Our target is a bacterial YXWGXW repeat-containing protein, or possibly one domain of it.

Here is its sequence: MPRLAAALLLFALAGGACARQALVPAPPPRLAVEVPPPAPGPEYTWLPGHWEWTGRRYAWTPGRWVQAPPGAEWEDGRWLKRPRGWIWLPGHWR

And here is the nanobody we start from: QVQLVESGGGLAKPGGSLRLSCVATGTIHKIILSGWYRQAPGKDRELVAEILLLGNTSYADSVKGRFTISRDDAKNAVYLQMSDLKSEDTAVYYCNIDVLLSDDPDDEPKSYWGQGTRVTVSS

Modelled complex:
Amino acid sequence: MPRLAAALLLFALAGGACARQALVPAPPPRLAVEVPPPAPGPEYTWLPGHWEWTGRRYAWTPGRWVQAPPGAEWEDGRWLKRPRGWIWLPGHWR
Amino acid sequence: QVQLVESGGGLAKPGGSLRLSCVATGTIHKIILSGWYRQAPGKDRELVAEILLLGNTSYADSVKGRFTISRDDAKNAVYLQMSDLKSEDTAVYYCNIDVLLSDDPDDEPKSYWGQGTRVTVSS
Repeated sequence: MPRLAAALLLFALAGGACARQALVPAPPPRLAVEVPPPAPGPEYTWLPGHWEWTGRRYAWTPGRWVQAPPGAEWEDGRWLKRPRGWIWLPGHWR
Repeated sequence: QVQLVESGGGLAKPGGSLRLSCVATGTIHKIILSGWYRQAPGKDRELVAEILLLGNTSYADSVKGRFTISRDDAKNAVYLQMSDLKSEDTAVYYCNIDVLLSDDPDDEPKSYWGQGTRVTVSS
């Protein structure tokens, strides 16, 4: 097993900041308009991009093509408005 | 219909500990936000601690380092461990839980409140 693959996995794990959640006092910006690139194949589902809270600002996380689990349908994530701010409900397969 | 059952309140001495529990009954798809509030006589209700869907917590300055909020999604329960209790912690404590009742993408969160449990800290 090449040692370079292990290093790449460590970088992916270090990006765990994407799991951060907060009750954000400001609303998310309007959704960016995306033009998906061509699908890599017929089994792919487009997961739309979304605004992510970084801890200090909203940042756009671009959409991507993924292979869906058999029989699964993607449910988009959404920002839920609550009295004290906005909370991100992550997307999931249903 | 969701109902919250609170327990664990009562009388404590300064420096003592209590553990408040809040268990939601009924059908719940997902708890998205939970918190403990308190109201002392003659004062407005204030947020004490909250815990978000993914486990992030926040606390009022007056209780940081002394109180710990936690959740158990298998039991639909929210807890407040109160340590190093002080007389100023005397209040009625209320559990608040925001939930999604279903997996319907059009469903909006609903908020539920407990009946309140009294905590009295006196020498």

Nothing here comes from a binding experiment: every structure and every outcome is a computed prediction.

## Mutant 1: Leu33Phe

Let's begin in the binder's CDR1 with Leu33Phe. Predicted affinity decreases sharply. Leu33 rests against Leu23 in a target loop, and with phenylalanine there is no reliable pose for the complex. Both side chains are hydrophobic, so the likely trouble is fitting a larger, rigid ring into the space. We keep the starting design.

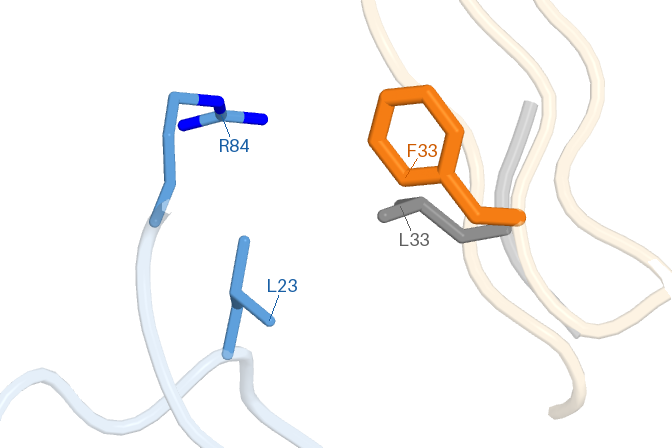
Leu33Phe is laid onto the earlier pose, with the old side chain in gray, the new one in orange, and target Leu23 and Arg84 in blue. Dashes in these pictures mark polar contacts in a single prediction; only those that persist from model to model count as bonds in the text.

## Mutant 2: Asp103Ser/Asp106Arg

Next comes Asp103Ser/Asp106Arg in CDR3, which ranks about the same as the start. Binder Asp103 only grazes target Arg94, Asp106 has no lasting partner, and neither replacement finds one. That may be why so large a change in charge goes unnoticed. Neither edit is kept.

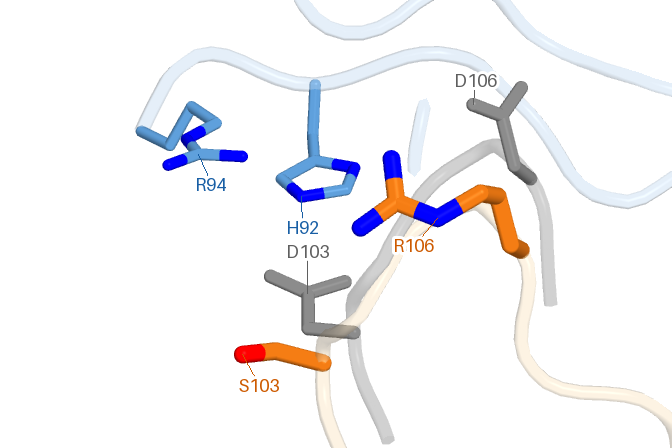
Asp103Ser/Asp106Arg is shown with target His92 and Arg94.

## Mutant 3: Ile32Trp/Leu54Thr/Pro105Asn

With Ile32Trp/Leu54Thr/Pro105Asn, one edit in each CDR, the nanobody is predicted to bind far worse. Originally, its Ile32 lies against target Leu80, Leu54 against target Gln21, and Pro105 against target Glu75. The mutant cannot be placed with confidence. A bulky tryptophan, a shorter polar threonine or a loop loosened by losing proline could each be responsible. We drop all three.

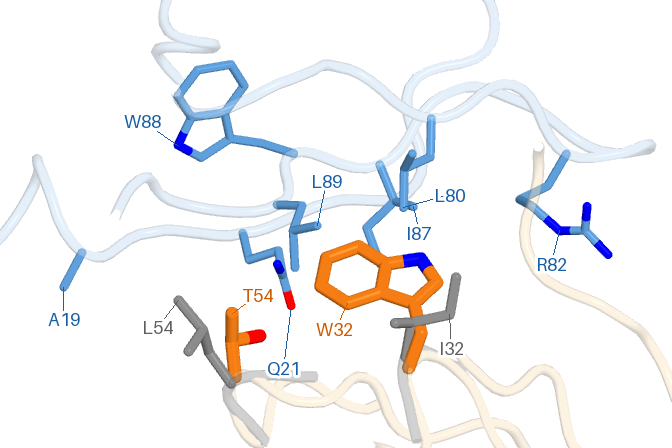
Ile32Trp and Leu54Thr are laid onto the earlier pose, with target residues including Gln21, Leu80 and Ile87.

## Mutant 4: Glu108Asp

Glu108Asp, in CDR3, leaves predicted affinity essentially unchanged. The edit keeps the negative charge and shortens the side chain by one carbon. Neither residue touches the target consistently, so there seems little to gain or lose. We stay with the start.

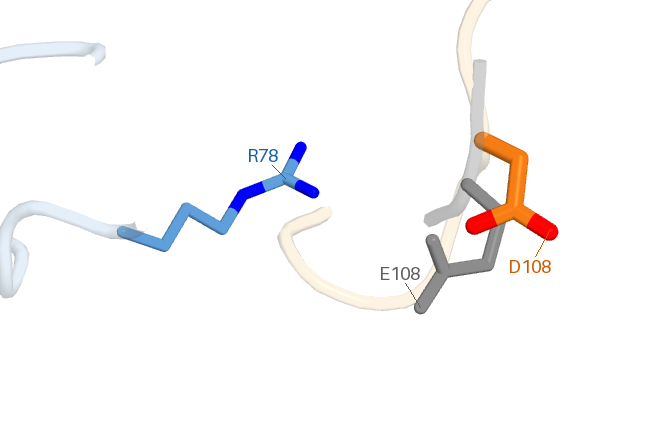
Glu108Asp appears with target Arg78.

## Mutant 5: Leu53Arg/Val99Ile/Pro109Gly

Now take Leu53Arg/Val99Ile/Pro109Gly, spanning CDR2 and CDR3. It ranks worse and is set aside. Binder Arg53 keeps the backbone hydrogen bond to target Gln21 but gives up leucine's packing against target Leu89, which also loses touch with binder Lys30. Pro109 sits against target Leu80 and Arg82, whereas glycine only brushes Arg82. Position 99 has no steady contact either way.

Elsewhere, binder Glu108 gains a backbone hydrogen bond to target Arg82, while binder Asp103 approaches the like charge of target Glu75. Lost packing and repulsion are both plausible costs.

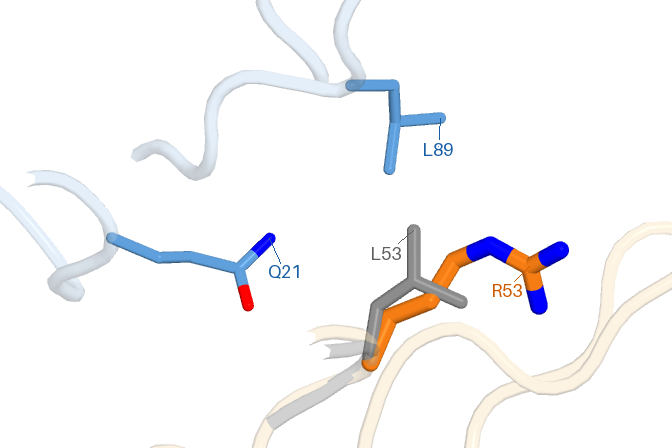
Leu53Arg is shown with target Gln21 and Leu89, the old binder laid onto the new pose.

## Mutant 6: Leu54Ile/Asp107Ala

Leu54Ile/Asp107Ala also pairs CDR2 with CDR3, and predicted affinity decreases. In the start, binder Leu54 packs against target Gln21 and makes a backbone hydrogen bond to it, while binder Asp107 makes one to target Arg78. The mutant's pose is too uncertain to show what becomes of these, so we cannot blame either edit. Both are left behind.

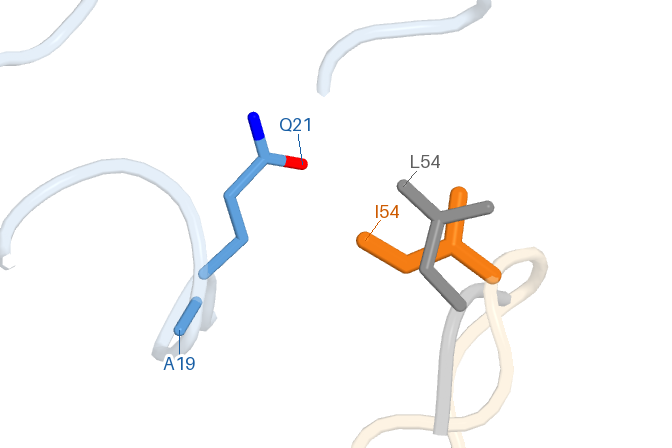
Leu54Ile is drawn with target Ala19 and Gln21.

## Mutant 7: Pro109Val

What about Pro109Val alone, in CDR3? It ranks far worse than the start. Proline nestles against target Leu80 and Arg82, while valine yields no trustworthy pose. The two are similar in size and both nonpolar, which suggests that the ring's shape or its effect on the backbone matters here. Valine is not kept.

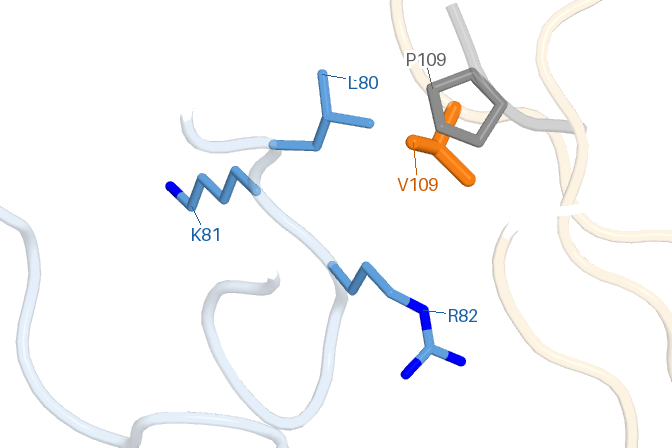
Pro109Val appears with target Leu80, Lys81 and Arg82.

## Mutant 8: Pro105Met/Pro109Glu

Pro105Met/Pro109Glu replaces both CDR3 prolines and is predicted to bind worse. Methionine loses Pro105's contact with target Glu75. Glutamate merely skims target Lys81 and Arg82, forming no salt bridge to replace Pro109's packing. Binder Asp107 also loses its backbone hydrogen bond to target Arg78, so the loop may be sitting differently. The start remains the best design so far.

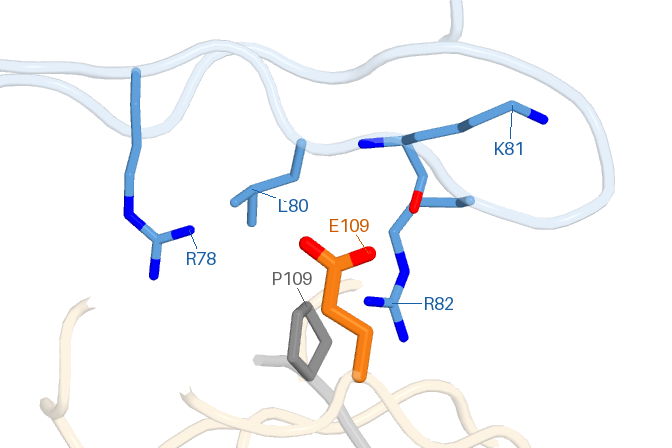
Pro109Glu is shown with target Arg78, Leu80, Lys81 and Arg82.

## Mutant 9: Leu54Lys

Back in CDR2, Leu54Lys brings a large decrease in predicted affinity. Leucine offers target Gln21 both packing and a backbone hydrogen bond, and with lysine no convincing pose emerges. Perhaps this spot depends on leucine's particular shape, since the mutants carrying threonine and isoleucine also fall behind, though alongside other edits. Leucine stays.

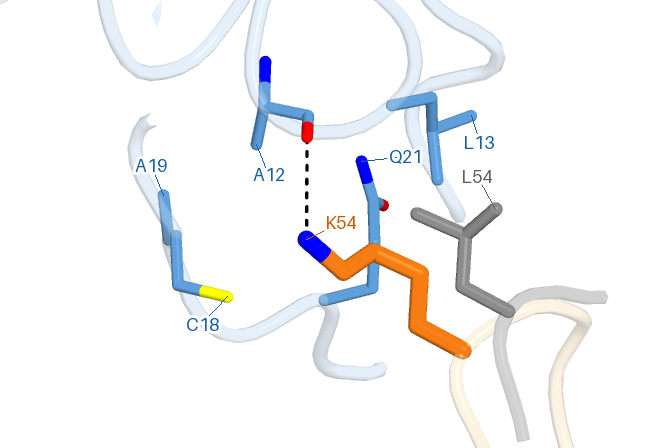
Leu54Lys is drawn with target residues including Cys18, Ala19 and Gln21.

## Mutant 10: Leu53Tyr/Asp98Glu/Pro109Gly

Now take Leu53Tyr/Asp98Glu/Pro109Gly, across CDR2 and CDR3. Predicted affinity increases, and this becomes the best design so far. Binder Tyr53 keeps the backbone hydrogen bond to target Gln21 and the packing against Leu89, and also reaches target Pro90. Binder Glu98 preserves the packing and salt bridge with target Arg82, while Gly109 hardly touches that arginine.

The pose shifts, too. Target Arg82 gains packing from binder Ile32 and a backbone hydrogen bond with Glu108, while binder Lys30 leaves target Leu89. Recall that mutant 5 also carries Gly109. That makes tyrosine's broad ring an attractive explanation, but no single edit is isolated.

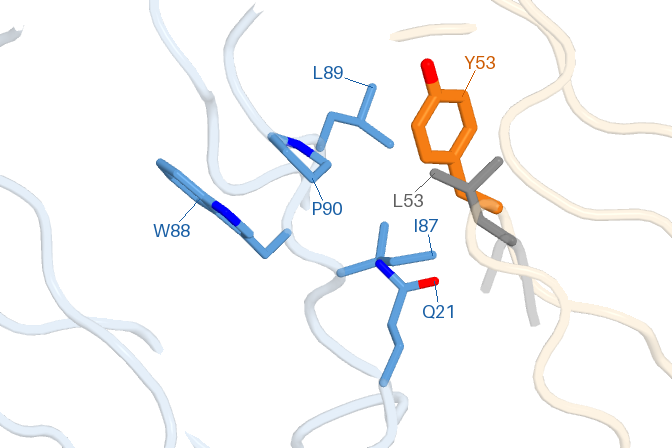
Leu53Tyr appears with target residues including Gln21, Leu89 and Pro90.

## Mutant 11: Asn56Pro

On this new background, Asn56Pro in CDR2 ranks about level with the best design so far. Asparagine lies against target Arg20 and Gln21 and hydrogen bonds to the Gln21 backbone. Proline retains only the packing with Gln21. Either the lost contacts matter little or a stiffer loop compensates. The edit is not adopted here.

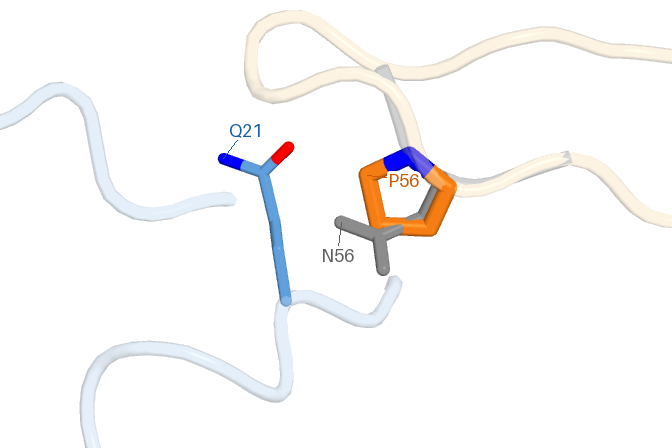
Asn56Pro is shown with target Gln21, the old binder laid onto the new pose.

## Mutant 12: Tyr53Phe

Tyr53Phe removes a hydroxyl from CDR2, and the mutant is predicted to bind worse. The ring still meets target Leu89 and Pro90, and now packs against Gln21 and Ile87, but the backbone hydrogen bond to Gln21 disappears. Binder Leu54 also parts from target Pro90, and binder Asn56 from target Arg20. The hydroxyl may help seat the whole loop indirectly. We keep tyrosine.

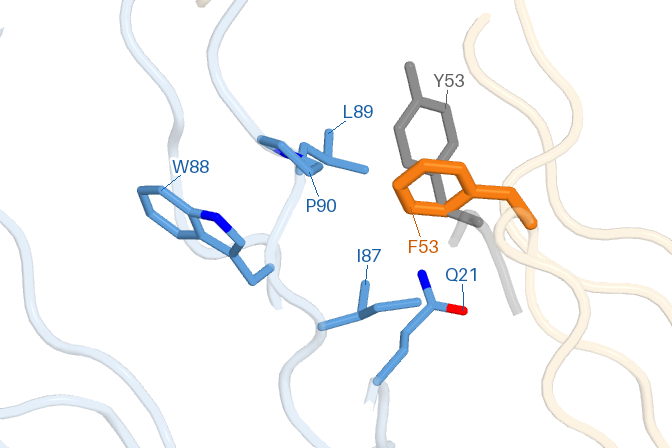
Tyr53Phe is drawn with target residues including Gln21, Ile87, Leu89 and Pro90.

## Mutant 13: Asp104Trp/Pro105Phe/Gly109Arg

Asp104Trp/Pro105Phe/Gly109Arg, all in CDR3, ranks far worse. In the best design so far, Pro105 makes a backbone hydrogen bond to target Arg78, while Asp104 and Gly109 lightly touch target Arg78 and Arg82, respectively. The mutant gives no dependable pose. Added bulk could disturb the loop, and a more positive loop may suit those arginines poorly. None of these edits is kept.

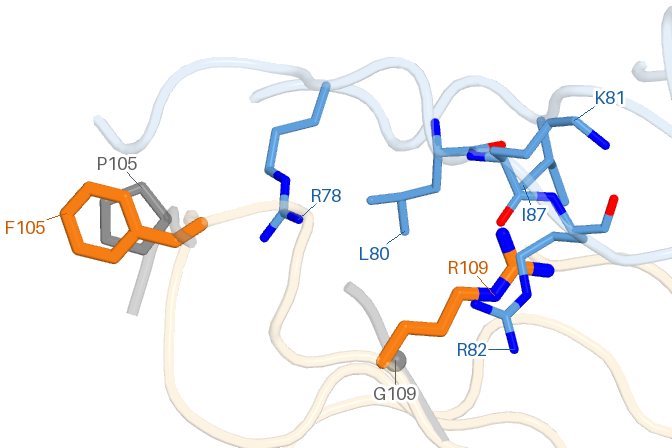
Pro105Phe and Gly109Arg are laid onto the earlier pose, with target residues including Arg78, Leu80 and Arg82.

## Mutant 14: His29Tyr

We return to CDR1 for His29Tyr, which is predicted to bind better. Histidine has no stable contact with the target, whereas tyrosine hydrogen bonds to Glu75 on a target strand. The longer side chain plausibly brings a donor within reach of the carboxylate. Because this edit comes alone, it gets the credit, and we carry it forward.

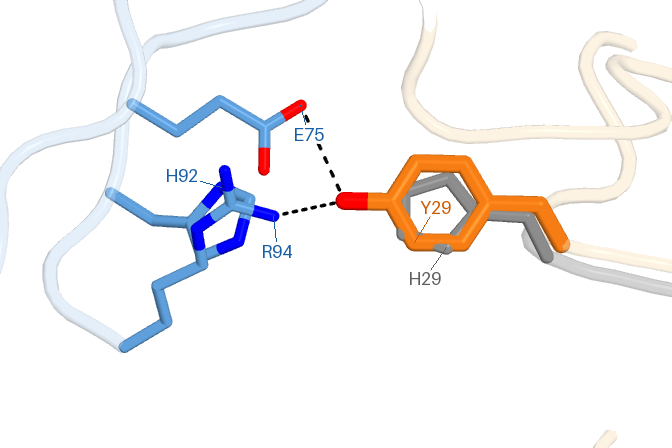
His29Tyr appears with target Glu75, His92 and Arg94.

## Mutant 15: Ile32Val/Glu108Ala

With Ile32Val/Glu108Ala, in CDR1 and CDR3, predicted affinity decreases. Binder Ile32 fits against target Leu80, Arg82, Ile87 and Leu89, and the shorter valine no longer reaches Arg82. Binder Ala108 keeps the backbone hydrogen bond to that arginine but removes a negative charge nearby. Either loss could matter, and both edits are dropped.

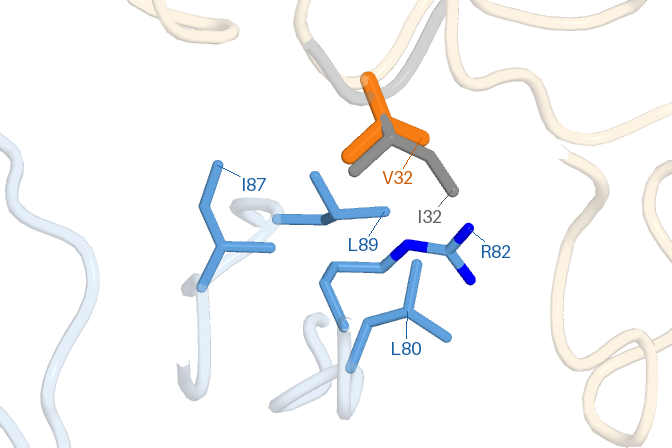
Ile32Val is shown with target Leu80, Arg82, Ile87 and Leu89.

## Mutant 16: Asn56Pro/Asp103Ser

Asn56Pro/Asp103Ser combines familiar edits in CDR2 and CDR3. It ranks better than the best design so far, and both are kept. Binder Pro56 rests against target Arg20 and Gln21, without asparagine's hydrogen bond. Binder Asp103 by now has a salt bridge to target Arg94, which serine trades for faint contact with Glu75 and Arg94. Tyr37, in the binder's framework, loses a hydrogen bond to target Arg84.

These contacts do not explain the gain. The earlier mutants carrying either edit show no real change, so the pairing or the background may matter.

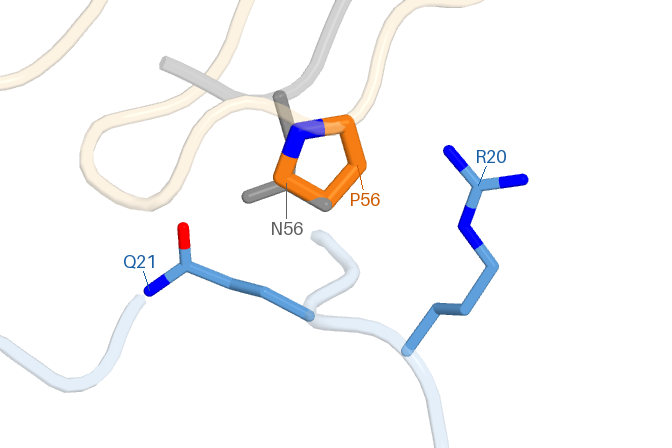
Asn56Pro is drawn with target Arg20 and Gln21.

## What this target wants

The best design overall carries His29Tyr/Leu53Tyr/Asn56Pro/Asp98Glu/Asp103Ser/Pro109Gly. It ranks far better than the start, and its interface is predicted with confidence.

Here is its sequence: QVQLVESGGGLAKPGGSLRLSCVATGTIYKIILSGWYRQAPGKDRELVAEILYLGPTSYADSVKGRFTISRDDAKNAVYLQMSDLKSEDTAVYYCNIEVLLSSDPDDEGKSYWGQGTRVTVSS

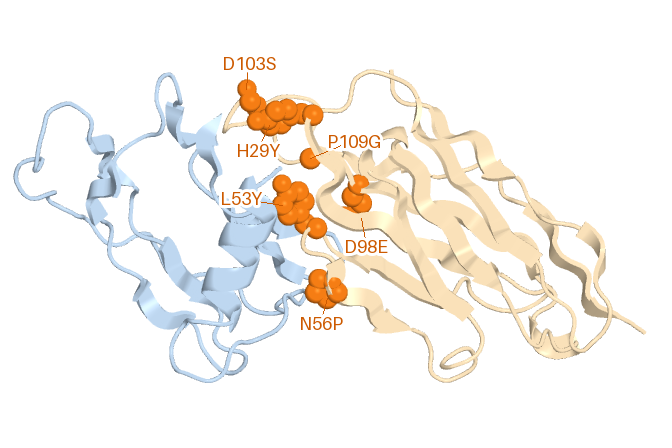
The final complex shows the target in pale blue and the binder in pale orange, with side chains that differ from the start as orange spheres.

So what do the predictions favor? First, closely fitted aliphatic side chains: binder Ile32, Leu33 and Leu52 together cover target Leu23, Leu80, Ile87 and Leu89. Beside them, CDR2 does best with tyrosine at 53 and leucine at 54, each making a backbone hydrogen bond to target Gln21 and touching Pro90. Position 56 accepts asparagine or proline.

Second, they favor partners for the target's charges. Binder Glu50 and Glu98 form salt bridges with target Arg84 and Arg82, while target Glu75 takes a hydrogen bond from binder Tyr29 and a salt bridge from Lys30. CDR3 adds Leu100 against target Leu80, plus backbone hydrogen bonds from positions 105 and 107 to target Arg78 and from 108 to Arg82. Binder positions 30, 50, 52 and 100 are never edited, so their roles rest on the modelled contacts alone.

As for what to avoid, single edits argue against phenylalanine at binder positions 33 and 53, lysine at 54 and valine at 109. With less certainty, the combined edits argue against resizing Ile32, placing arginine at 53, or loading CDR3 with bulky and positive side chains where it faces the target's arginines.